# A nanobody on the strands of FliL

The surface covered by this nanobody lay mostly along the β-strands of the flagellar protein FliL from Alteriqipengyuania halimionae, with helices bordering it and a mix of aliphatic and charged side chains exposed. Every structure and effect described here came from a model's computed assessment of the interface, with nothing measured.

Target sequence: MAAYLMGGDHAGSDTDGEHGDTSGEGTDVALVAVEPLLVNLRTNDGQARFLKLRILLAAESPDDVETIETKLPLIIDRYQPFLRELRPEDLAGSAAVYRLKEELILRAADAVGKGVVADVLIQDLIQQ

Starting nanobody: QVQLVESGGGPVEAGGSLRLSCAASGRTDDLLAFAWFRQAPGKEREFLSVLLWGSGSTSIADSVKGRFTMSRDPAKITVYLQMNGLKPEDTAVYYCAALREPKSTVYHLPTADDDWGQGTQVTVSS

Predicted structure:
Amino acid sequence: MAAYLMGGDHAGSDTDGEHGDTSGEGTDVALVAVEPLLVNLRTNDGQARFLKLRILLAAESPDDVETIETKLPLIIDRYQPFLRELRPEDLAGSAAVYRLKEELILRAADAVGKGVVADVLIQDLIQQ
Amino acid sequence: QVQLVESGGGPVEAGGSLRLSCAASGRTDDLLAFAWFRQAPGKEREFLSVLLWGSGSTSIADSVKGRFTMSRDPAKITVYLQMNGLKPEDTAVYYCAALREPKSTVYHLPTADDDWGQGTQVTVSS
Repeated sequence: MAAYLMGGDHAGSDTDGEHGDTSGEGTDVALVAVEPLLVNLRTNDGQARFLKLRILLAAESPDDVETIETKLPLIIDRYQPFLRELRPEDLAGSAAVYRLKEELILRAADAVGKGVVADVLIQDLIQQ
Repeated sequence: QVQLVESGGGPVEAGGSLRLSCAASGRTDDLLAFAWFRQAPGKEREFLSVLLWGSGSTSIADSVKGRFTMSRDPAKITVYLQMNGLKPEDTAVYYCAALREPKSTVYHLPTADDDWGQGTQVTVSS
């Protein structure tokens, strides 16, 4: 059970994690920046519309950063089928950010396994 | 060179609430994120939350999810940590840190080179 979401070390229980060596590590946070994604939105009217999406991936622990970086192309590839189907109306309203985060977390887990990417933070979500 | 000033700490009864503030001044034009941490005596520093400055997007550590929330006031260049349902084990010095846009793709928050506030004491009595 993860007690740390944005880095930091400790086991999921009260009795471990701090016995180690990991001075300062139980509380570290690690974010992996993703190059901006430019996505063609699906439209009914033939007008070209684009989404610029910038995200950061929060690692479950600093030890997971190498896995995330190494497999980043796979993570992005797993995002593509979802992103290709986005329409402008899917991005309307405040709840759209929450649904987008949820889907991106799921697809990252599909790519690298559960317990590696703890969260997705959206830096930019801009229609052009 | 950003200066961070935490405030809002103090004594509080168990079950009570506090709102911490972290006001930023100085060079603020390239801030990426703010984070809250805490450190109890003899314990390792613990990550609590991070907020991306531009978007307001947040992530909260599982240990305090549901009790703590993070927010911002862009006009005052200030972030907040709202702490509800406080317990004696929340007693600690609370620190704010600022992260700037990195030169690399990976951010390890926080490092000795990041800007930190002085800390504000929270003491929760039973």

Numbering runs sequentially along each chain, without an antibody scheme. In the starting model, CDR3 followed the target strand from V29 to A33, while CDR2 lay against the stretch from D119 to Q123. Each step changed the nanobody and was compared with the baseline, the best design up to that point.

## The two strand contacts

The first step changed T to S at position 105, Y to N at 107 and L to E at 109, and was computed to be strongly unfavorable. These CDR3 residues had made backbone hydrogen bonds with target A33, L31 and V29, respectively, and Y107 had covered target L31 and L56. The variant could not be placed reliably. Polar side chains probably suited this greasy strand poorly, though no single change could be blamed.

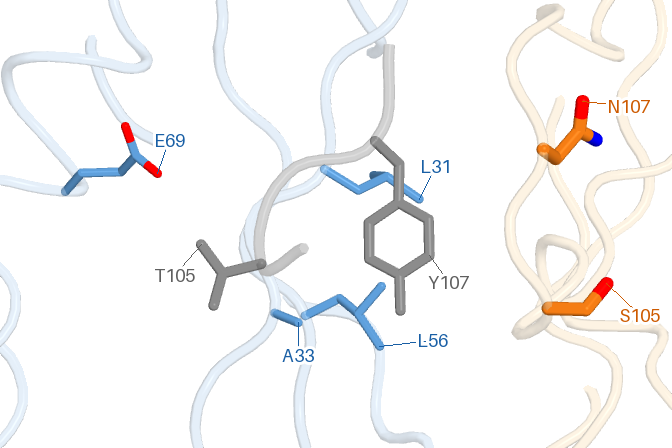
Y to N at 107 and T to S at 105 near target L31, A33, L56 and E69, with old side chains gray, new ones orange and target residues blue. Throughout, dashed lines are the polar contacts of just the one model drawn; the text follows the consensus of the predictions, so the two can differ.

Changing L to V at position 32 and S to L at 57 was heavily disfavored by the calculation. Binder L32 had only grazed target L56 and Q123, and S57 had brushed K101, L121 and I122. No dependable arrangement of the complex remained, a loss that such light contacts did not explain.

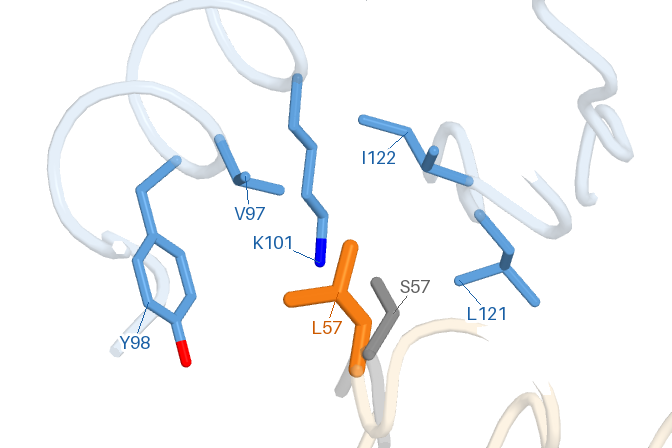
S to L at 57 beside target V97, K101, L121 and I122.

Next came L to F at position 52, Y to R at 107 and H to R at 108, together computed to be very unfavorable. Binder L52 had rested on target L121 and Q123, Y107 on L31 and L56, and H108 lightly on V29, A30, P62 and V65. The model lost any clear placement. Crowding at 52 or added charge beside hydrophobic residues could have been responsible.

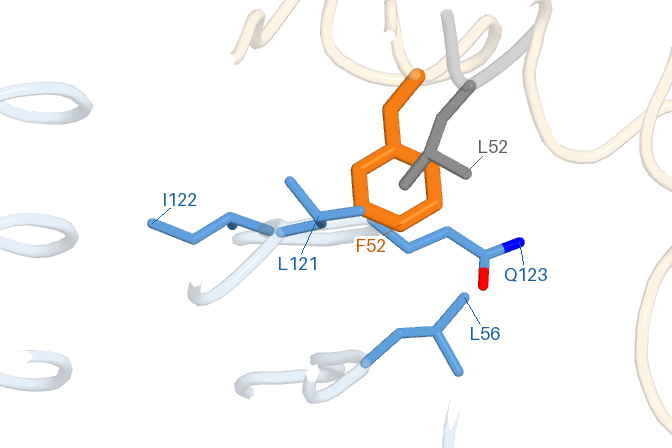
L to F at 52 among target L56, L121, I122 and Q123.

A lone change, S to D at position 59, was strongly disfavored. The serine had hydrogen-bonded to target D119 and fitted against L121, whereas the variant had no trustworthy docking position. Aspartate would swap a hydrogen-bond donor for a negative charge facing another carboxylate, so repulsion was the likely cause.

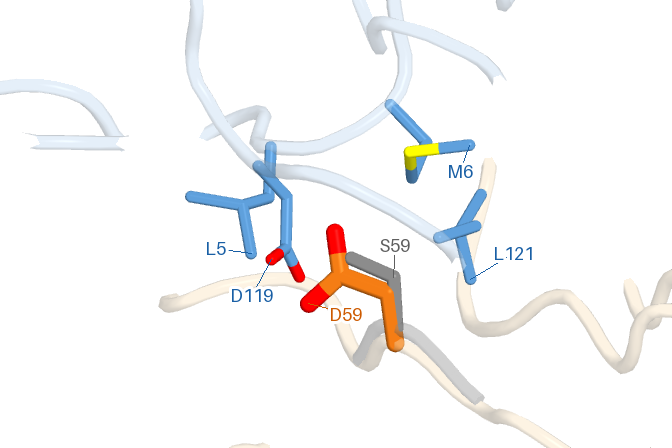
S to D at 59 near target D119 and L121.

## CDR2 and the neighboring loops

The calculation favored S to H at position 55. The serine had hydrogen-bonded to the backbone of target I122 and touched Q123. With histidine the nanobody shifted, the side chain spread over target V97, I122, Q123 and L125, and the main chain paired with that of Q123. Binder G54 also gained a backbone hydrogen bond to Q123. Broader coverage and closer strand pairing plausibly accounted for the gain, and H55 entered the baseline.

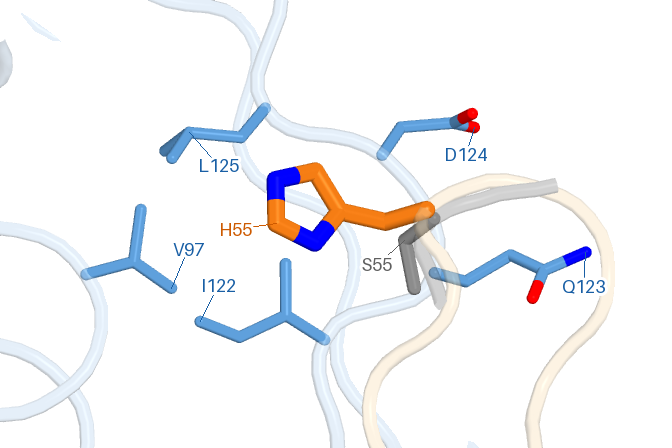
S to H at 55 against target V97, I122, Q123 and L125.

G to I at position 54, T to I at 105 and Y to D at 107 were jointly computed to be highly unfavorable. The three original residues had made backbone hydrogen bonds to target Q123, A33 and L31, respectively, and T105 had also bonded to E69. The new complex was too uncertain to read. Isoleucine may have strained the loop at 54 or been unable to satisfy E69, and aspartate would be an awkward neighbor for L31.

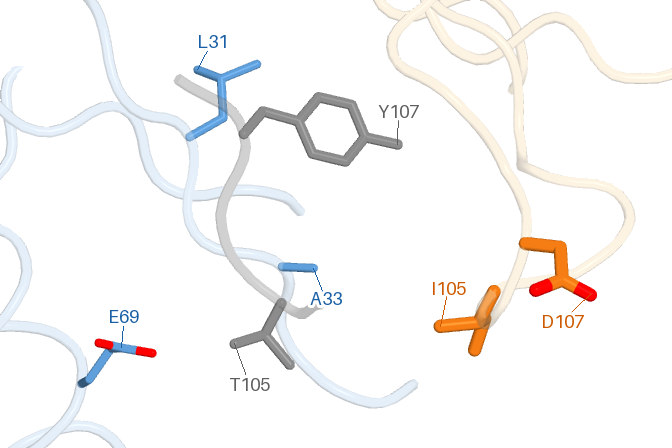
T to I at 105 and Y to D at 107 beside target L31, A33 and E69.

The pair L to F at position 32 and S to D at 57 was computed to be favorable. Where leucine had made only glancing contact, the phenylalanine settled onto target L56 and Q123. The aspartate kept the serine's hydrogen bond to the I122 backbone and added a salt bridge with target K101. Binder L52 lost contact with L56, and G54 lost its bond to Q123. Both changes were carried forward, and either could have supplied the benefit.

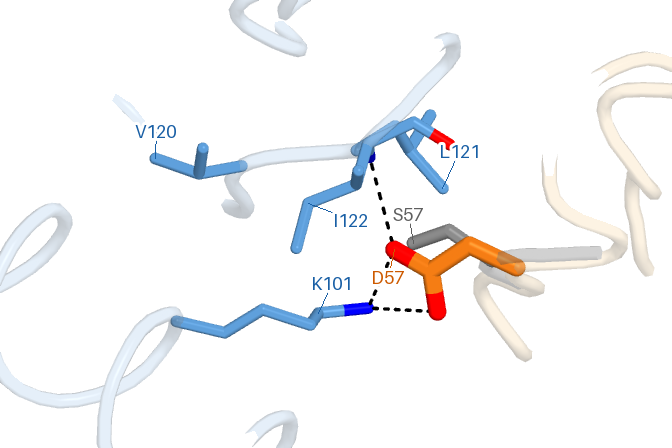
S to D at 57 with target K101, L121 and I122.

Changing L to P at position 52 along with L to G at 109 was sharply disfavored. One leucine had lain against target L121 and Q123, and the other had covered V29 while pairing with its backbone. The model found no convincing fit. Proline removes a backbone NH and glycine loosens a chain, so either might have disturbed a loop as well as shrinking its nonpolar surface.

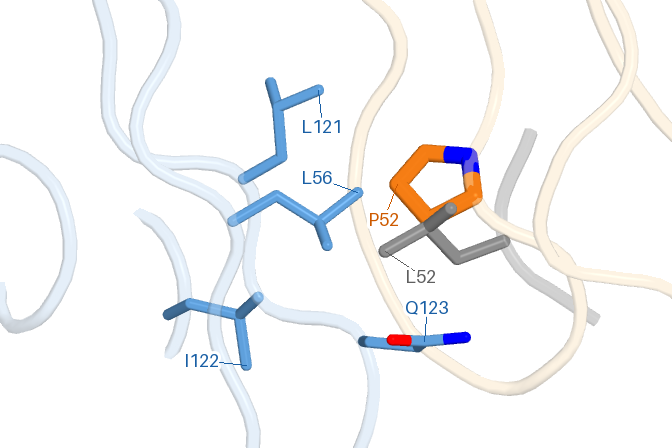
L to P at 52 near target L56, L121, I122 and Q123.

On its own, Y to R at position 107 was computed to be neutral, and the baseline kept tyrosine. Arginine preserved the backbone pairing with target L31 but gave up the ring's contacts with L31 and L56, while binder L109 picked up contact with L31. The main chain therefore seemed to matter more than the ring. This also cast suspicion on the changes at 52 and 108 in the third step, although the baseline had differed then.

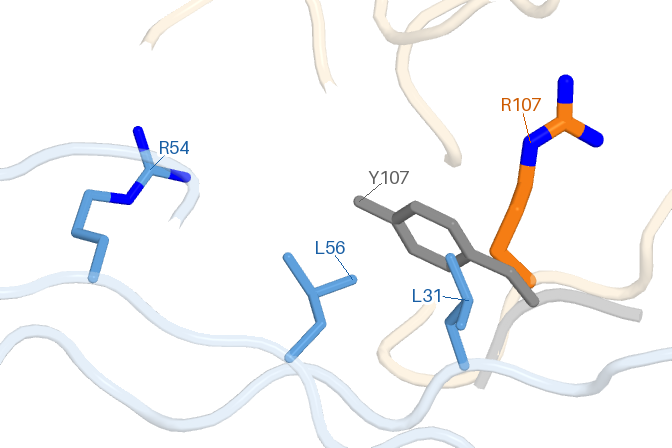
Y to R at 107 beside target L31, R54 and L56.

F to G at position 32 with T to S at 58 was strongly disfavored by the calculation. Glycine left target L56 and Q123 without their aromatic partner, and S58 only skimmed target K101, to which T58 had made a backbone hydrogen bond. As the nanobody moved, its H55 left target V97 and its E101 lost a salt bridge to target R54. Removing the ring was a plausible cause, but was not tested separately.

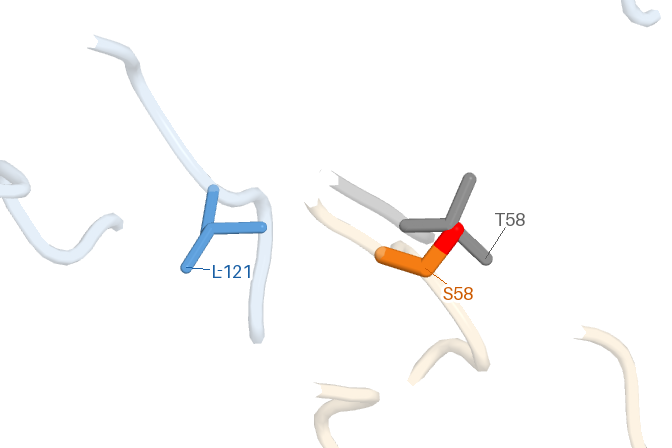
T to S at 58 near target L121.

## CDR2 and the far end of CDR3

A step combining H to T at position 55, P to S at 102 and P to G at 110 was favored by the calculation. Threonine traded the histidine's V97 contact and main-chain pairing with Q123 for a hydrogen bond to the target I122 backbone, and lay against I122, Q123 and D124. In the shifted complex, binder G54 bonded to Q123 again, D57 exchanged its side-chain contact with I122 for one with V97, and L109 reached L31. Neither S102 nor G110 held a lasting contact, though removing prolines may have let CDR3 relax. All three changes joined the baseline, their shares unresolved.

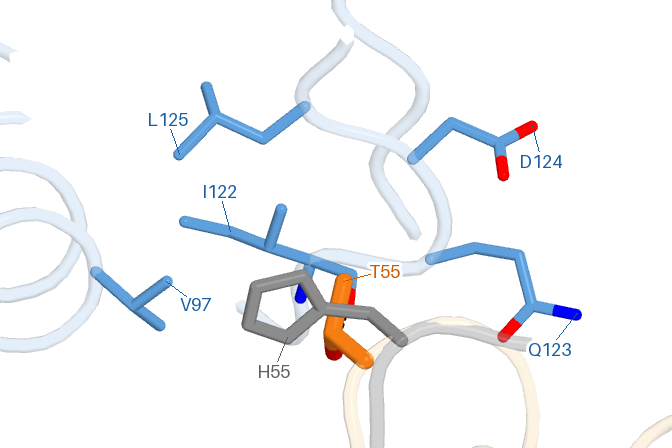
H to T at 55 with target V97, I122, Q123 and D124.

T to V at position 55, Y to P at 107 and G to D at 110 proved very unfavorable in the calculation. Valine kept similar surface contacts and paired with the target Q123 backbone, but lost the bond to I122. Proline, lacking an amide hydrogen, lost the pairing with target L31, and D110 came close to the like charges of target D9 and D28. The nanobody shifted, and its T105 let go of A33. Broken strand pairing and repulsion probably both contributed.

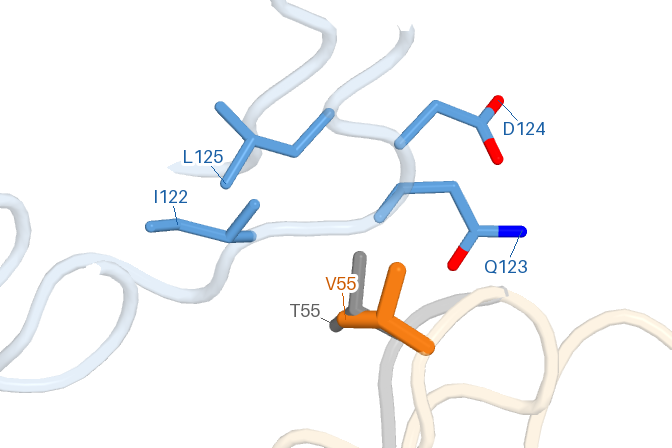
T to V at 55 against target I122, Q123, D124 and L125.

The calculation was indifferent to D to S at position 57, T to S at 111 and A to P at 112, and none was kept. Serine lost the salt bridge to target K101 but retained the hydrogen bond to the I122 backbone. Positions 111 and 112 had only brushed the target's N-terminal loop and now touched it even less. The salt bridge thus appeared dispensable in this setting.

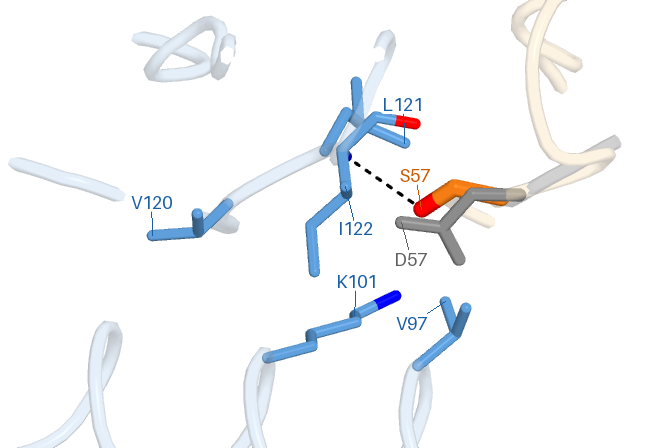
D to S at 57 near target V97, K101, L121 and I122.

D to Y at position 113 was computed to be strongly unfavorable. The aspartate had no persistent contact with the target, yet the variant could not be docked with any certainty. The contacts offered no explanation, although D113 may have helped shape CDR3.

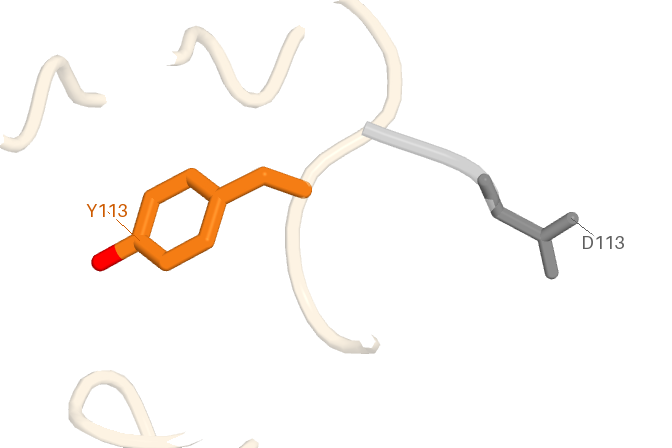
D to Y at 113, with no target residue close enough to be drawn.

L to V at position 52 with A to P at 112 was computed to make little difference, leaving the baseline in place. Valine still met target L121 and Q123, and P112 merely grazed target H19. The nanobody moved, so that its D57 traded V97 for I122, T55 left D124, and G54 lost its bond to Q123. A smaller aliphatic side chain seemed adequate at 52.

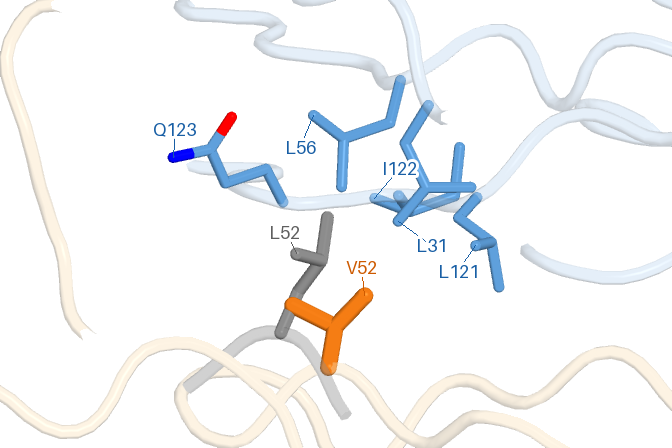
L to V at 52 among target L56, L121, I122 and Q123.

Changing F to S at position 32, S to N at 59 and L to N at 109 was heavily disfavored. Binder F32 had covered target L56 and Q123, S59 had bonded to D119, and L109 had lain across V29 and L31. No reliable complex emerged. Losing nonpolar cover at two sites was a reasonable explanation, though the larger side chain at 59 may also have interfered.

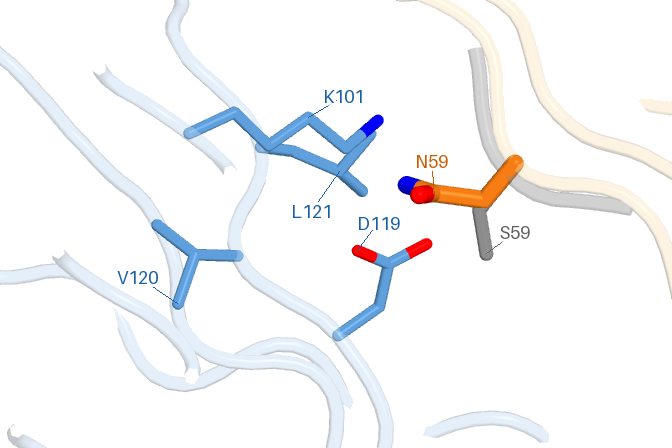
S to N at 59 beside target K101, D119 and L121.

## What FliL asks of a binder

The best design carried F32, T55, D57, S102 and G110. It was very strongly favored over the start, with a confidently predicted interface.

Final nanobody: QVQLVESGGGPVEAGGSLRLSCAASGRTDDLFAFAWFRQAPGKEREFLSVLLWGTGDTSIADSVKGRFTMSRDPAKITVYLQMNGLKPEDTAVYYCAALRESKSTVYHLGTADDDWGQGTQVTVSS

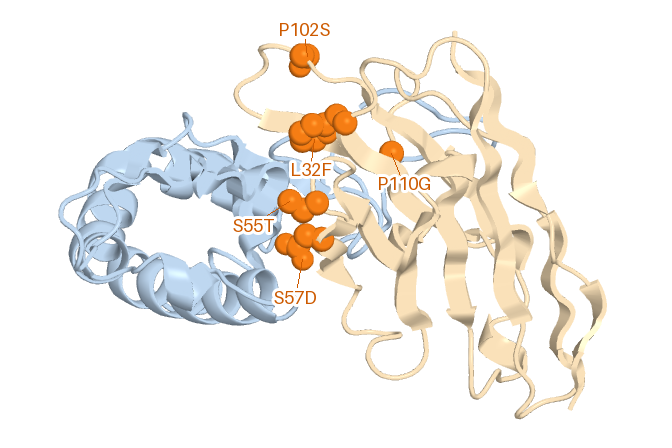
The whole final complex, with the target pale blue, the binder pale orange and side chains that differ from the start as orange spheres.

The predictions favored a binder that held both strands through backbone hydrogen bonds. Binder positions 105, 107 and 109 paired with target A33, L31 and V29, with leucine at 109 covering the aliphatic side chains and either tyrosine or arginine accepted at 107. On the other strand, threonine at 55 and aspartate or serine at 57 bonded to the target I122 backbone, while serine at 59 suited D119. The preferred nonpolar cover was phenylalanine at 32, over target L56 and Q123, and leucine or valine at 52, over L121 and Q123.

The clearest things to avoid were aspartate at 59 and tyrosine in place of D113. Combined changes also argued, less directly, against proline at 52 or 107, small or polar residues at 32 and 109, and a negative charge at 110 near target D9 and D28.